The target is a type II toxin-antitoxin system HicA family toxin from Methanocalculus, or possibly one domain of it: MKLSPVKAEKIIKILEETGFSCIRQKGSHIIMKHPDGRSIVIPDHQGEDLGRGIVRSIIRQAGLTREDFVNMLSK

The starting binder is an antibody Fv: VH: QVQLKESGPGLVAPSQSLSITCTVSGLSLTTPIDNWVRQPPGKGLEWLGMIDEDDDEDYNSTLKSRLSISKDNSKSQIFLKMNSLQTIDDARYYCVRTSDTTDYLAYWGQGTLVTVSA VL: QAVVTQESALTTSPGETVTLTCRSSTGAVAPFNFANWVQEKPDHLFTGLIGATSNRVPGVPARFSGSLIGDKAALTITGAQTEDEAIYFCALLQGDLEVFGGGTKLTVL

In silico complex, binder last:
């Protein structure tokens, strides 16, 4: 399965479904935290897709498989 | 311990293709990402591209049209192919593997020197 | 294209704390840039030190630490040793491209 660029709002929703919550927005950065202590920072440049490299790294940081992520995108 | 070893041709004629093989031993990482990086003589490092655990590839955009990365998991080998070499492609070429899901440039091979000359 | 900038050279002494920095031309370095630090020793011996800003590669001595300081990624060596004399590169993820800094030559005298 190949990754596509993805908008920040889609990533945020997927992370929320994984148990992360937005705890702060700092300018164009959205800070999300999981109860287990993990923290992920999302660049939020209105209307712009996140690049494939950043998407890949966020998925791995969240502990998601490629399959899980693709399935969550399609819902 | 993880060991990476690059094997390449040494000398390449101008306009010809480069093929380098990276052989990985001693690792049981379940979700590796493998990168190719080069260092021209006396210069800094340049990232060429990567292949991830799902066989998805990304390349340095300035070089993408000349690069192909692939792998053979049954042989623990990663391959770099680069077309249309010129003297600006003189460099030591490295394969680089992650140590876990958060580290991208953890384990480096010794590198293989490639010289483009007539 | 983004430029990643490092000090060209720094000098320290055994036992001192030294901090190397890594700046991006596109803005403040953030966690989503997943900063990596790599050490180069003679002859062409490269070793990963830090990934994702602050995560030490297994086996790397605890004196090496990574952080964000102000707008930059930073590598701090607490209690430098003579064997730490090396060239240190940072790399920042910018979209789908890894961009290396020019490297900092650290001398330990």
């Amino acid at each position: 399965m190949k990754l596509s660029p993805v908008k920040a709002e889609k990533i945020i929703k997927i992370l929320e479904e994984t148990g992360f919550s937005c705890i702060r927005q700092k300018g164009s950065h959205i800070i999300m935290k999981h109860p287990d202590g993990r923290s992920i920072v999302i660049p939020d440049h209105q209307g712009e897709d996140l690049g494939r490299g950043i998407v890949r790294s966020i998925i791995r940081q969240a502990g998601l498989t490629r399959e899980d992520f693709v399935n969550m995108l399609s819902k | 311990q993880v060991q990476l070893k690059e094997s390449g041709p040494g000398l390449v004629a101008p306009s010809q293709s480069l093929s380098i093989t990276c052989t990985v031993s001693g690792l049981s990482l379940t979700t590796p990402i493998d990168n190719w990086v080069r260092q021209p003589p006396g210069k800094g490092l340049e990232w060429l591209g990567m292949i991830d655990e799902d066989d998805d590839e990304d390349y340095n955009s300035t070089l993408k049209s000349r690069l192909s990365i692939s792998k053979d998991n049954s042989k623990s080998q990663i391959f770099l192919k680069m077309n249309s070499l010129q003297t600006i492609d003189d460099a030591r070429y490295y394969c680089v593997r992650t140590s876990d899901t958060t580290d991208y440039l953890a384990y480096w091979g010794q590198g293989t020197l490639v010289t483009v000359s007539a | 294209q983004a430029v990643v900038t490092q000090e060209s050279a720094l000098t320290t002494s055994p036992g001192e704390t030294v901090t190397l920095t890594c700046r991006s031309s596109t803005g403040a370095v953030a966690p989503f840039n997943f900063a990596n630090w790599v050490q180069e020793k003679p002859d062409h011996l490269f070793t990963g030190l830090i990934g994702a800003t602050s995560n030490r590669v297994p086996g790397v001595p605890a004196r090496f630490s990574g952080s964000l300081i102000g707008d930059k990624a930073a590598l701090t060596i607490t209690g430098a040793q003579t064997e730490d004399e090396a060239i240190y590169f940072c790399a920042l993820l910018q979209g789908d491209l890894e961009v290396f800094g020019g490297g900092t030559k650290l001398t330990v005298l």

The site centers on a helical stretch of the target bearing Arg52, Arg56, Ser57, Arg60 and Gln61, with Arg66 and Lys2 nearby. Acidic side chains from the heavy-chain CDR-H2 loop meet this basic surface, while the light chain lies against Gly53, Ile54 and the strand residues His29, Val41, Ile42 and Pro43.

Nothing here was tested at the bench: structures and effects on binding all come from a model. Each mutant is built on and compared with the template, the best design up to that point. Numbering is sequential along each chain and follows no antibody scheme; residues such as Arg60, written without a chain, are the target's.

## Mutant 1: both chains

Swapping heavy-chain threonine 31 to aspartate and aspartate 52 to tyrosine, with light-chain phenylalanine 32 to tryptophan and phenylalanine 34 to aspartate, is predicted to destabilize the complex severely. No reliable pose emerges. In the template, heavy-chain Asp52 pairs with Arg56 and Arg66, light-chain Phe32 covers the strand residues, and light-chain Phe34 rests on Ser57 and Gln61. Disturbing any of these could be responsible.

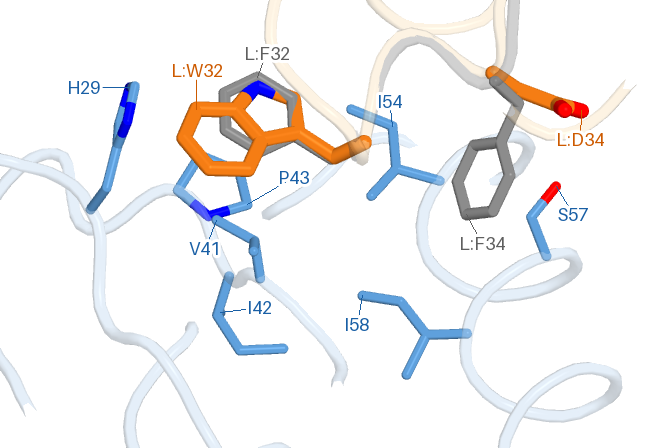
Light-chain phenylalanine 32 to tryptophan and phenylalanine 34 to aspartate, overlaid on the template's pose near Val41, Pro43 and Ser57, with old side chains gray, new ones orange and target residues blue. Only one of the repeated predictions is pictured each time, with dashes for its possible hydrogen bonds; the discussion ignores those that don't recur across predictions.

## Mutant 2: CDR-H1

With heavy-chain threonine 31 to methionine, predicted affinity is lower. The hydrogen bond to Arg60 survives, since it comes from the backbone. Elsewhere, the heavy-chain Asp100 backbone gains a bond to Arg60 and heavy-chain Asp56 loses its salt bridge to Lys2. These shifts do not clearly explain the drop.

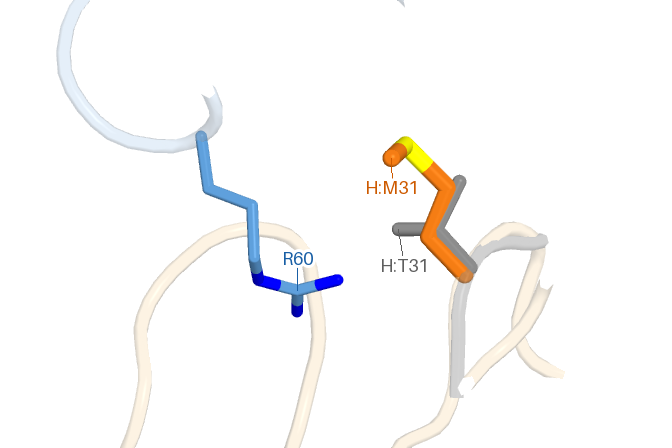
Heavy-chain threonine 31 to methionine beside Arg60.

## Mutant 3: CDR-H3

Heavy-chain threonine 101 to proline is predicted to stabilize the complex, and this becomes the template. Like threonine, proline lies against Arg60 and hydrogen-bonds to it through the backbone, so its ring may help by stiffening the loop in a suitable shape. The salt bridge from heavy-chain Asp56 to Lys2 disappears here too, making it an unlikely explanation for the previous mutant.

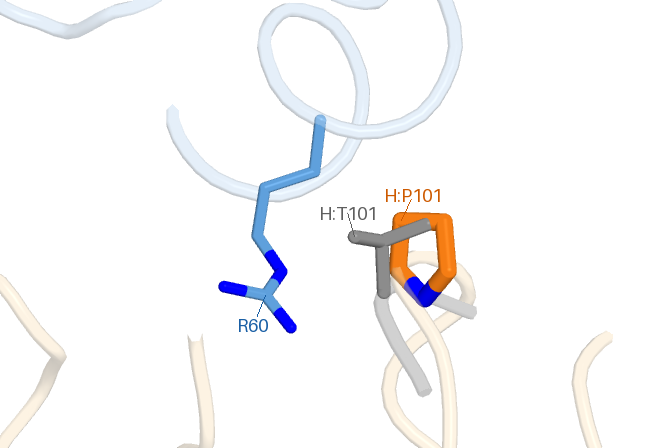
Heavy-chain threonine 101 to proline next to Arg60.

## Mutant 4: CDR-H2 and the light chain

This mutant takes heavy-chain aspartate 56 to glycine and aspartate 58 to serine, and light-chain phenylalanine 32 to valine and aspartate 96 to proline. Predicted affinity is far lower, and the binder cannot be placed with confidence. The heavy-chain swaps remove carboxylates facing Arg52 and Arg56. On the light chain, valine is probably too small to cover the strands, and proline cannot donate a hydrogen bond to the Arg52 backbone. Their separate costs are unknown.

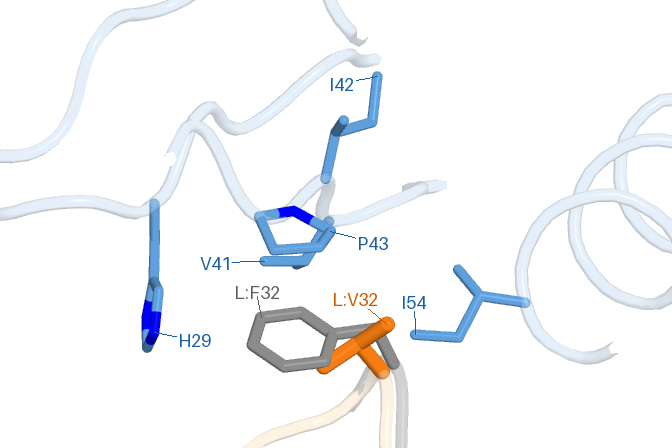
Light-chain phenylalanine 32 to valine, overlaid on the template's pose with His29, Val41, Ile42, Pro43 and Ile54.

## Mutant 5: CDR-H1

Heavy-chain threonine 31 to methionine, now alongside heavy-chain Pro101, leaves predicted affinity about the same. Methionine keeps the backbone bond to Arg60 and also leans on that residue, to no evident benefit. The swap's effect seems to depend on its surroundings, and the template stays.

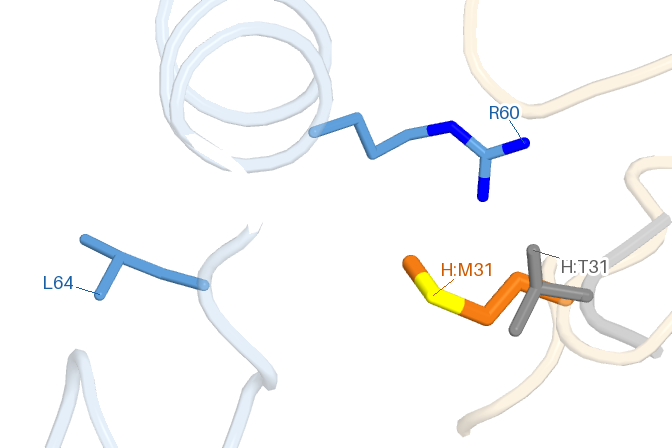
Heavy-chain threonine 31 to methionine near Arg60 and Leu64.

## Mutant 6: CDR-H2

Changing heavy-chain aspartate 54 to tyrosine raises predicted affinity, and the swap is kept. Aspartate formed a salt bridge with Arg66; tyrosine gives that up, still packs against the arginine and hydrogen-bonds to its backbone. Heavy-chain Thr102 also settles against Arg60. A broad ring with a hydroxyl may suit this spot better than another charge, especially with acidic Glu67 next door.

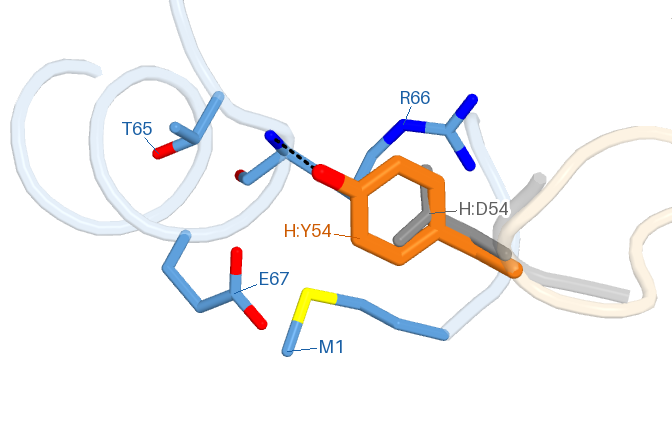
Heavy-chain aspartate 54 to tyrosine among Met1, Thr65, Arg66 and Glu67.

## Mutant 7: both chains

Heavy-chain glutamate 53 to aspartate, aspartate 58 to glutamate and tyrosine 104 to lysine come with light-chain phenylalanine 34 to tyrosine. Together they are predicted to stabilize the complex, and all enter the template.

The heavy-chain replacements preserve the salt bridges from position 53 to Arg60 and from 58 to Arg52 and Arg56, as well as the hydrogen bond from 104 to Ser57. The longer glutamate also packs against Arg52. Light-chain Tyr34 retains the ring's contacts and adds a hydrogen bond to Gln61, while heavy-chain Tyr54 now reaches Glu67. Some contacts lapse, including the heavy-chain Glu57 backbone bond to Arg52. No single swap can claim the gain.

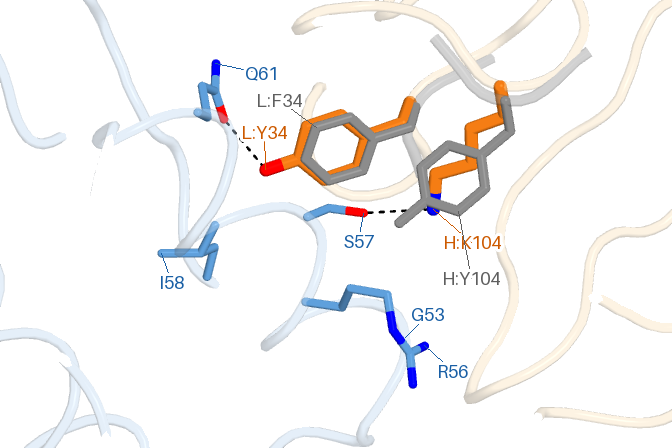
Light-chain phenylalanine 34 to tyrosine and heavy-chain tyrosine 104 to lysine around Arg56, Ser57 and Gln61.

## Mutant 8: CDR-H3

Heavy-chain leucine 105 to phenylalanine makes little difference to predicted affinity and is not kept. Neither side chain makes lasting contact with the target, and heavy-chain Ile33 slips off Arg56 without apparent cost.

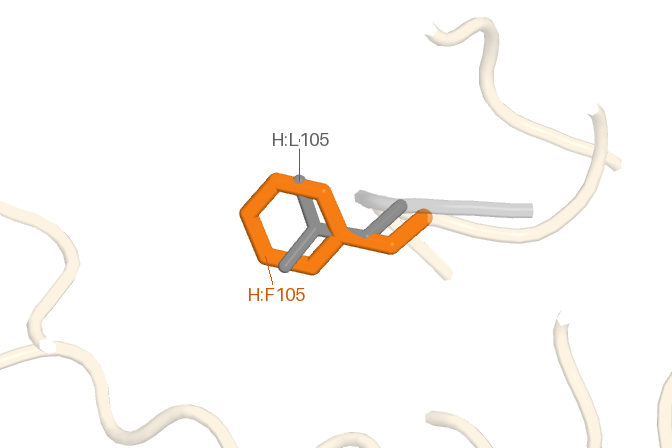
Heavy-chain leucine 105 to phenylalanine, with no target residue close enough to draw.

## Mutant 9: CDR-H2

Returning heavy-chain glutamate 58 to aspartate is predicted to be neutral, so glutamate stays. Either acid pairs with Arg52 and Arg56. The shorter one loses its packing on Arg52, but the heavy-chain Glu57 backbone regains its bond there. Length seems unimportant, which suggests that mutant 7 owed its gain to its other swaps.

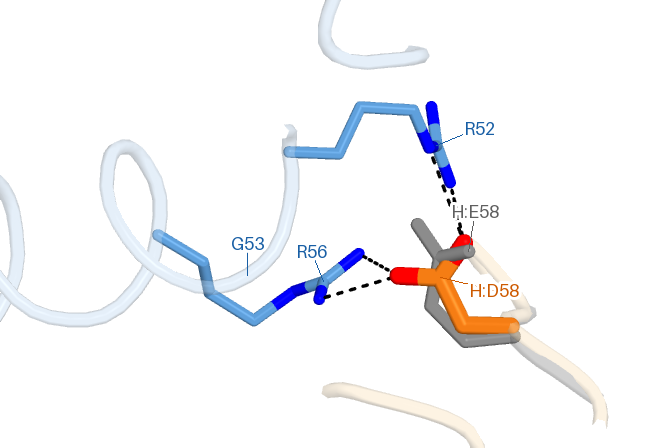
Heavy-chain glutamate 58 to aspartate beside Arg52, Gly53 and Arg56.

## Mutant 10: CDR-H2 and the light chain

Heavy-chain aspartate 52 to valine, with light-chain alanine 30 to tyrosine, leucine 93 to threonine and aspartate 96 to threonine, lowers predicted affinity sharply. There is no dependable pose. Valine cannot balance the charge of Arg56 and Arg66, threonine offers Gly53 and Ile54 less nonpolar surface than leucine, and tyrosine adds bulk where alanine only grazed His29. Light-chain Asp96, which gripped Arg52 and the Gly53 backbone, is also gone. Any of these may contribute.

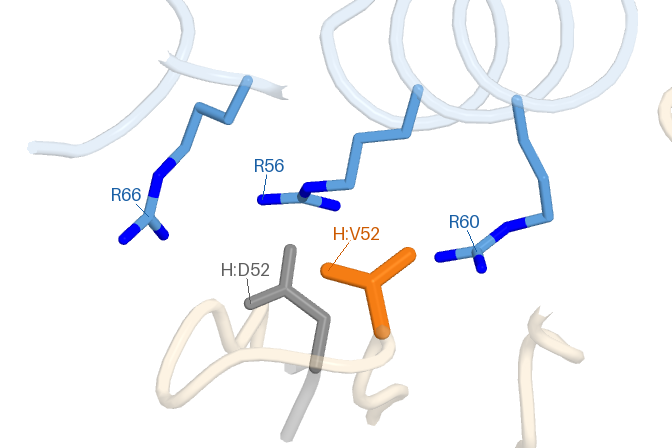
Heavy-chain aspartate 52 to valine with Arg56, Arg60 and Arg66.

## Mutant 11: CDR-H2 and CDR-L1

Here the swaps are heavy-chain methionine 50 to phenylalanine, tyrosine 54 to threonine and aspartate 56 to glycine, plus light-chain proline 31 to arginine. The complex is predicted to be much less stable, with no trustworthy pose. Shrinking heavy-chain positions 54 and 56 plausibly uncovers Lys2, Leu3, Arg66 and Glu67. A rigid ring against Arg56, or a charge where proline touched Val41, could also fit poorly.

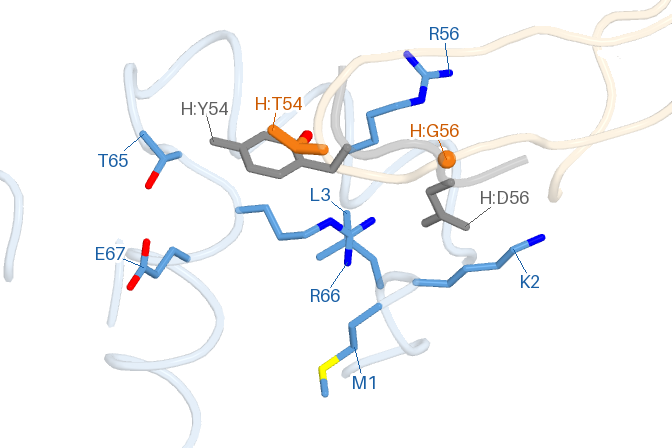
Heavy-chain tyrosine 54 to threonine and aspartate 56 to glycine near Lys2, Leu3, Arg66 and Glu67.

## Mutant 12: both chains

For heavy-chain threonine 31 to methionine, aspartate 56 to glutamine and aspartate 100 to glycine, with light-chain glycine 95 to asparagine, predicted affinity is higher. This is the new template.

Heavy-chain Gln56 gives up salt bridges to Lys2, Arg56 and Arg66, but keeps the bond to the Leu3 backbone, packs on both Lys2 and Leu3, and hydrogen-bonds to Arg66. Heavy-chain Gly100 trades a salt bridge to Arg60 for a backbone bond, which heavy-chain Met31 also makes. Light-chain Asn95 has no stable contact. Credit cannot be divided, but even this basic surface appears not to need every acid.

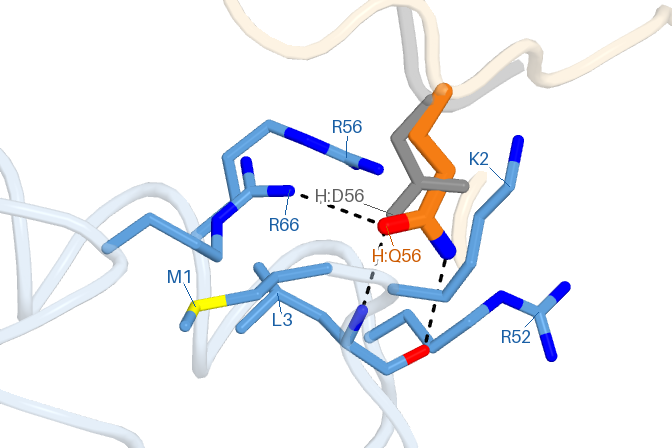
Heavy-chain aspartate 56 to glutamine among Lys2, Leu3, Arg56 and Arg66.

## Mutant 13: CDR-L3

Predicted affinity is essentially unchanged by light-chain aspartate 96 to asparagine, and aspartate is retained. The amide loses the Arg52 salt bridge and the contact with Gly51, yet still packs on Arg52 and bonds to the Arg52 and Gly53 backbone. Shape and hydrogen bonding probably matter more here than charge.

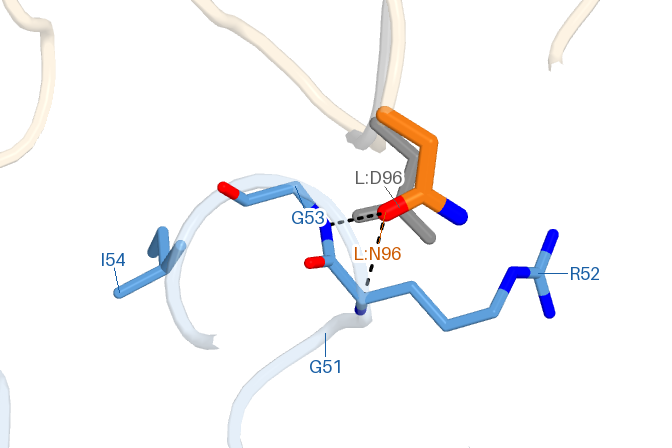
Light-chain aspartate 96 to asparagine beside Gly51, Arg52, Gly53 and Ile54.

## Mutant 14: CDR-L3

Light-chain glutamine 94 to isoleucine has no clear effect on predicted affinity, so the template stands. Neither residue engages the target steadily. Light-chain Asp96 loses its salt bridge to Arg52, another sign that this pairing is dispensable.

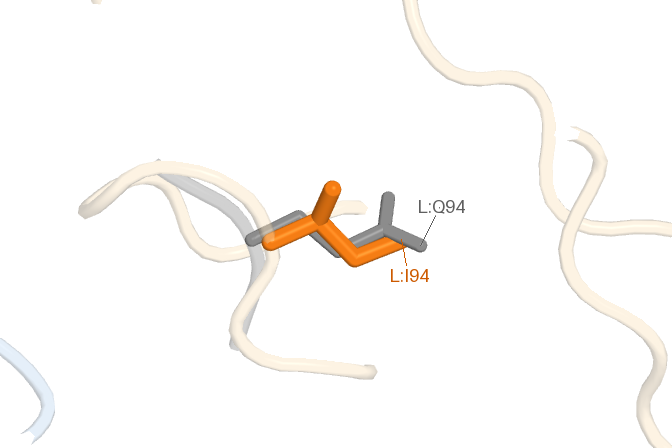
Light-chain glutamine 94 to isoleucine, with no target residue near enough to show.

## Mutant 15: both chains

Combining heavy-chain isoleucine 33 to proline and glutamate 58 to isoleucine with light-chain proline 31 to glycine and tyrosine 34 to serine is predicted to destabilize the complex greatly. Heavy-chain Pro33 no longer packs on Arg56 and Arg60. Heavy-chain Ile58 touches Arg52 but cannot form salt bridges, and heavy-chain Asp52 loses its own to Arg56. Light-chain Ser34 only brushes Ser57, while light-chain Gly31 leaves Val41 for a backbone bond to Gln61. The interface seems to shift as a whole, bringing heavy-chain Lys64 unfavorably close to Arg52.

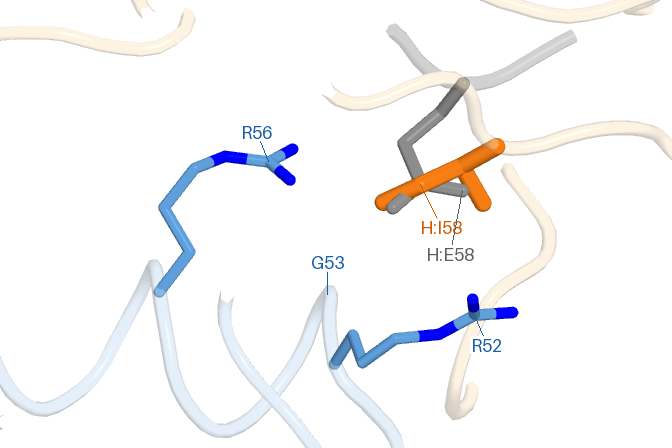
Heavy-chain glutamate 58 to isoleucine with Arg52, Gly53 and Arg56.

## Mutant 16: CDR-H3 and the light chain

With heavy-chain threonine 98 to aspartate, and light-chain tyrosine 34 to asparagine, leucine 93 to glycine and aspartate 96 to lysine, predicted affinity falls steeply. No convincing pose is found. The threonine only skimmed Arg60, but the light-chain swaps remove the ring over Ser57 and Gln61, strip the packing from Gly53 and Ile54, and put a positive charge beside Arg52. Each is a plausible liability.

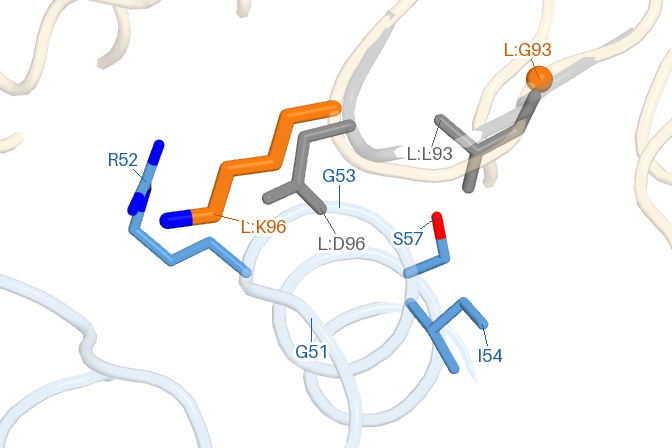
Light-chain aspartate 96 to lysine and leucine 93 to glycine, overlaid on the template's pose near Arg52, Gly53 and Ile54.

## Mutant 17: both chains

Heavy-chain aspartate 52 to tyrosine, tyrosine 54 to glycine and aspartate 103 to asparagine, joined by light-chain aspartate 96 to serine, are predicted to destabilize the complex badly. The pose is uncertain. Heavy-chain Asp103 had no regular partner, so suspicion falls on the lost acid at Arg56 and Arg66, the missing ring at Arg66 and Glu67, and a serine perhaps too short to reach the Arg52 and Gly53 backbone.

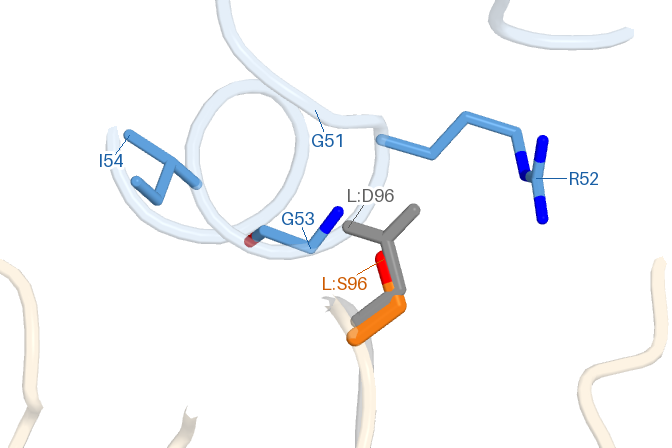
Light-chain aspartate 96 to serine, overlaid on the template's pose with Gly51, Arg52, Gly53 and Ile54.

## The resulting design

The best design is mutant 12, which carries forward the swaps of mutants 3, 6 and 7: VH: QVQLKESGPGLVAPSQSLSITCTVSGLSLTMPIDNWVRQPPGKGLEWLGMIDDYDQEEYNSTLKSRLSISKDNSKSQIFLKMNSLQTIDDARYYCVRTSGPTDKLAYWGQGTLVTVSA VL: QAVVTQESALTTSPGETVTLTCRSSTGAVAPFNYANWVQEKPDHLFTGLIGATSNRVPGVPARFSGSLIGDKAALTITGAQTEDEAIYFCALLQNDLEVFGGGTKLTVL

Its modelled interface is confident, and its predicted affinity is far higher than that of the starting Fv.

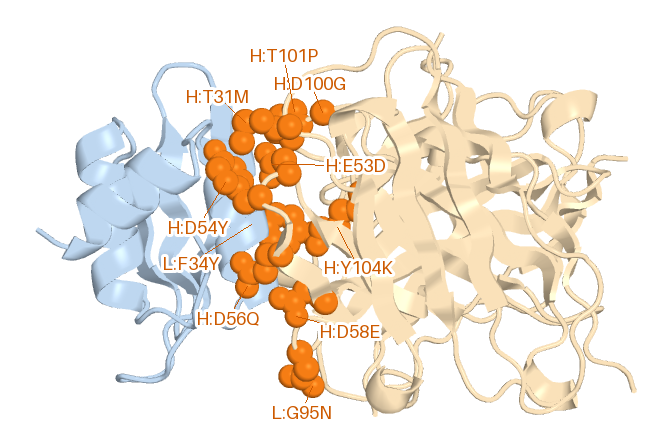
The whole final complex, with the target pale blue, the binder pale orange and side chains that differ from the start as orange spheres.

## What this target wants

The predictions favor well-placed acids over sheer negative charge: aspartate at heavy-chain 52 for Arg56 and Arg66, and either acid at heavy-chain 58 for Arg52 and Arg56. Neutral polar residues serve nearby, with tyrosine at heavy-chain 54, glutamine at heavy-chain 56, and asparagine about as good as aspartate at light-chain 96. Arg60 is met by backbone hydrogen bonds from heavy-chain 31 and 100 and by packing from heavy-chain Ile33 and Pro101.

On the light chain, the favored designs keep Pro31 and Phe32 against the strands, an aromatic ring at 34 over Ser57 and Gln61, and Leu93 against Gly53 and Ile54.

The predictions argue against removing the acids at heavy-chain 52 and 58, cutting large contact residues down to small ones, or placing a positive charge by Arg52, though those warnings all come from combined swaps. Changing only a residue away from the target brings no predicted gain. The clearest individual benefits in the model come from proline at heavy-chain 101 and tyrosine at heavy-chain 54.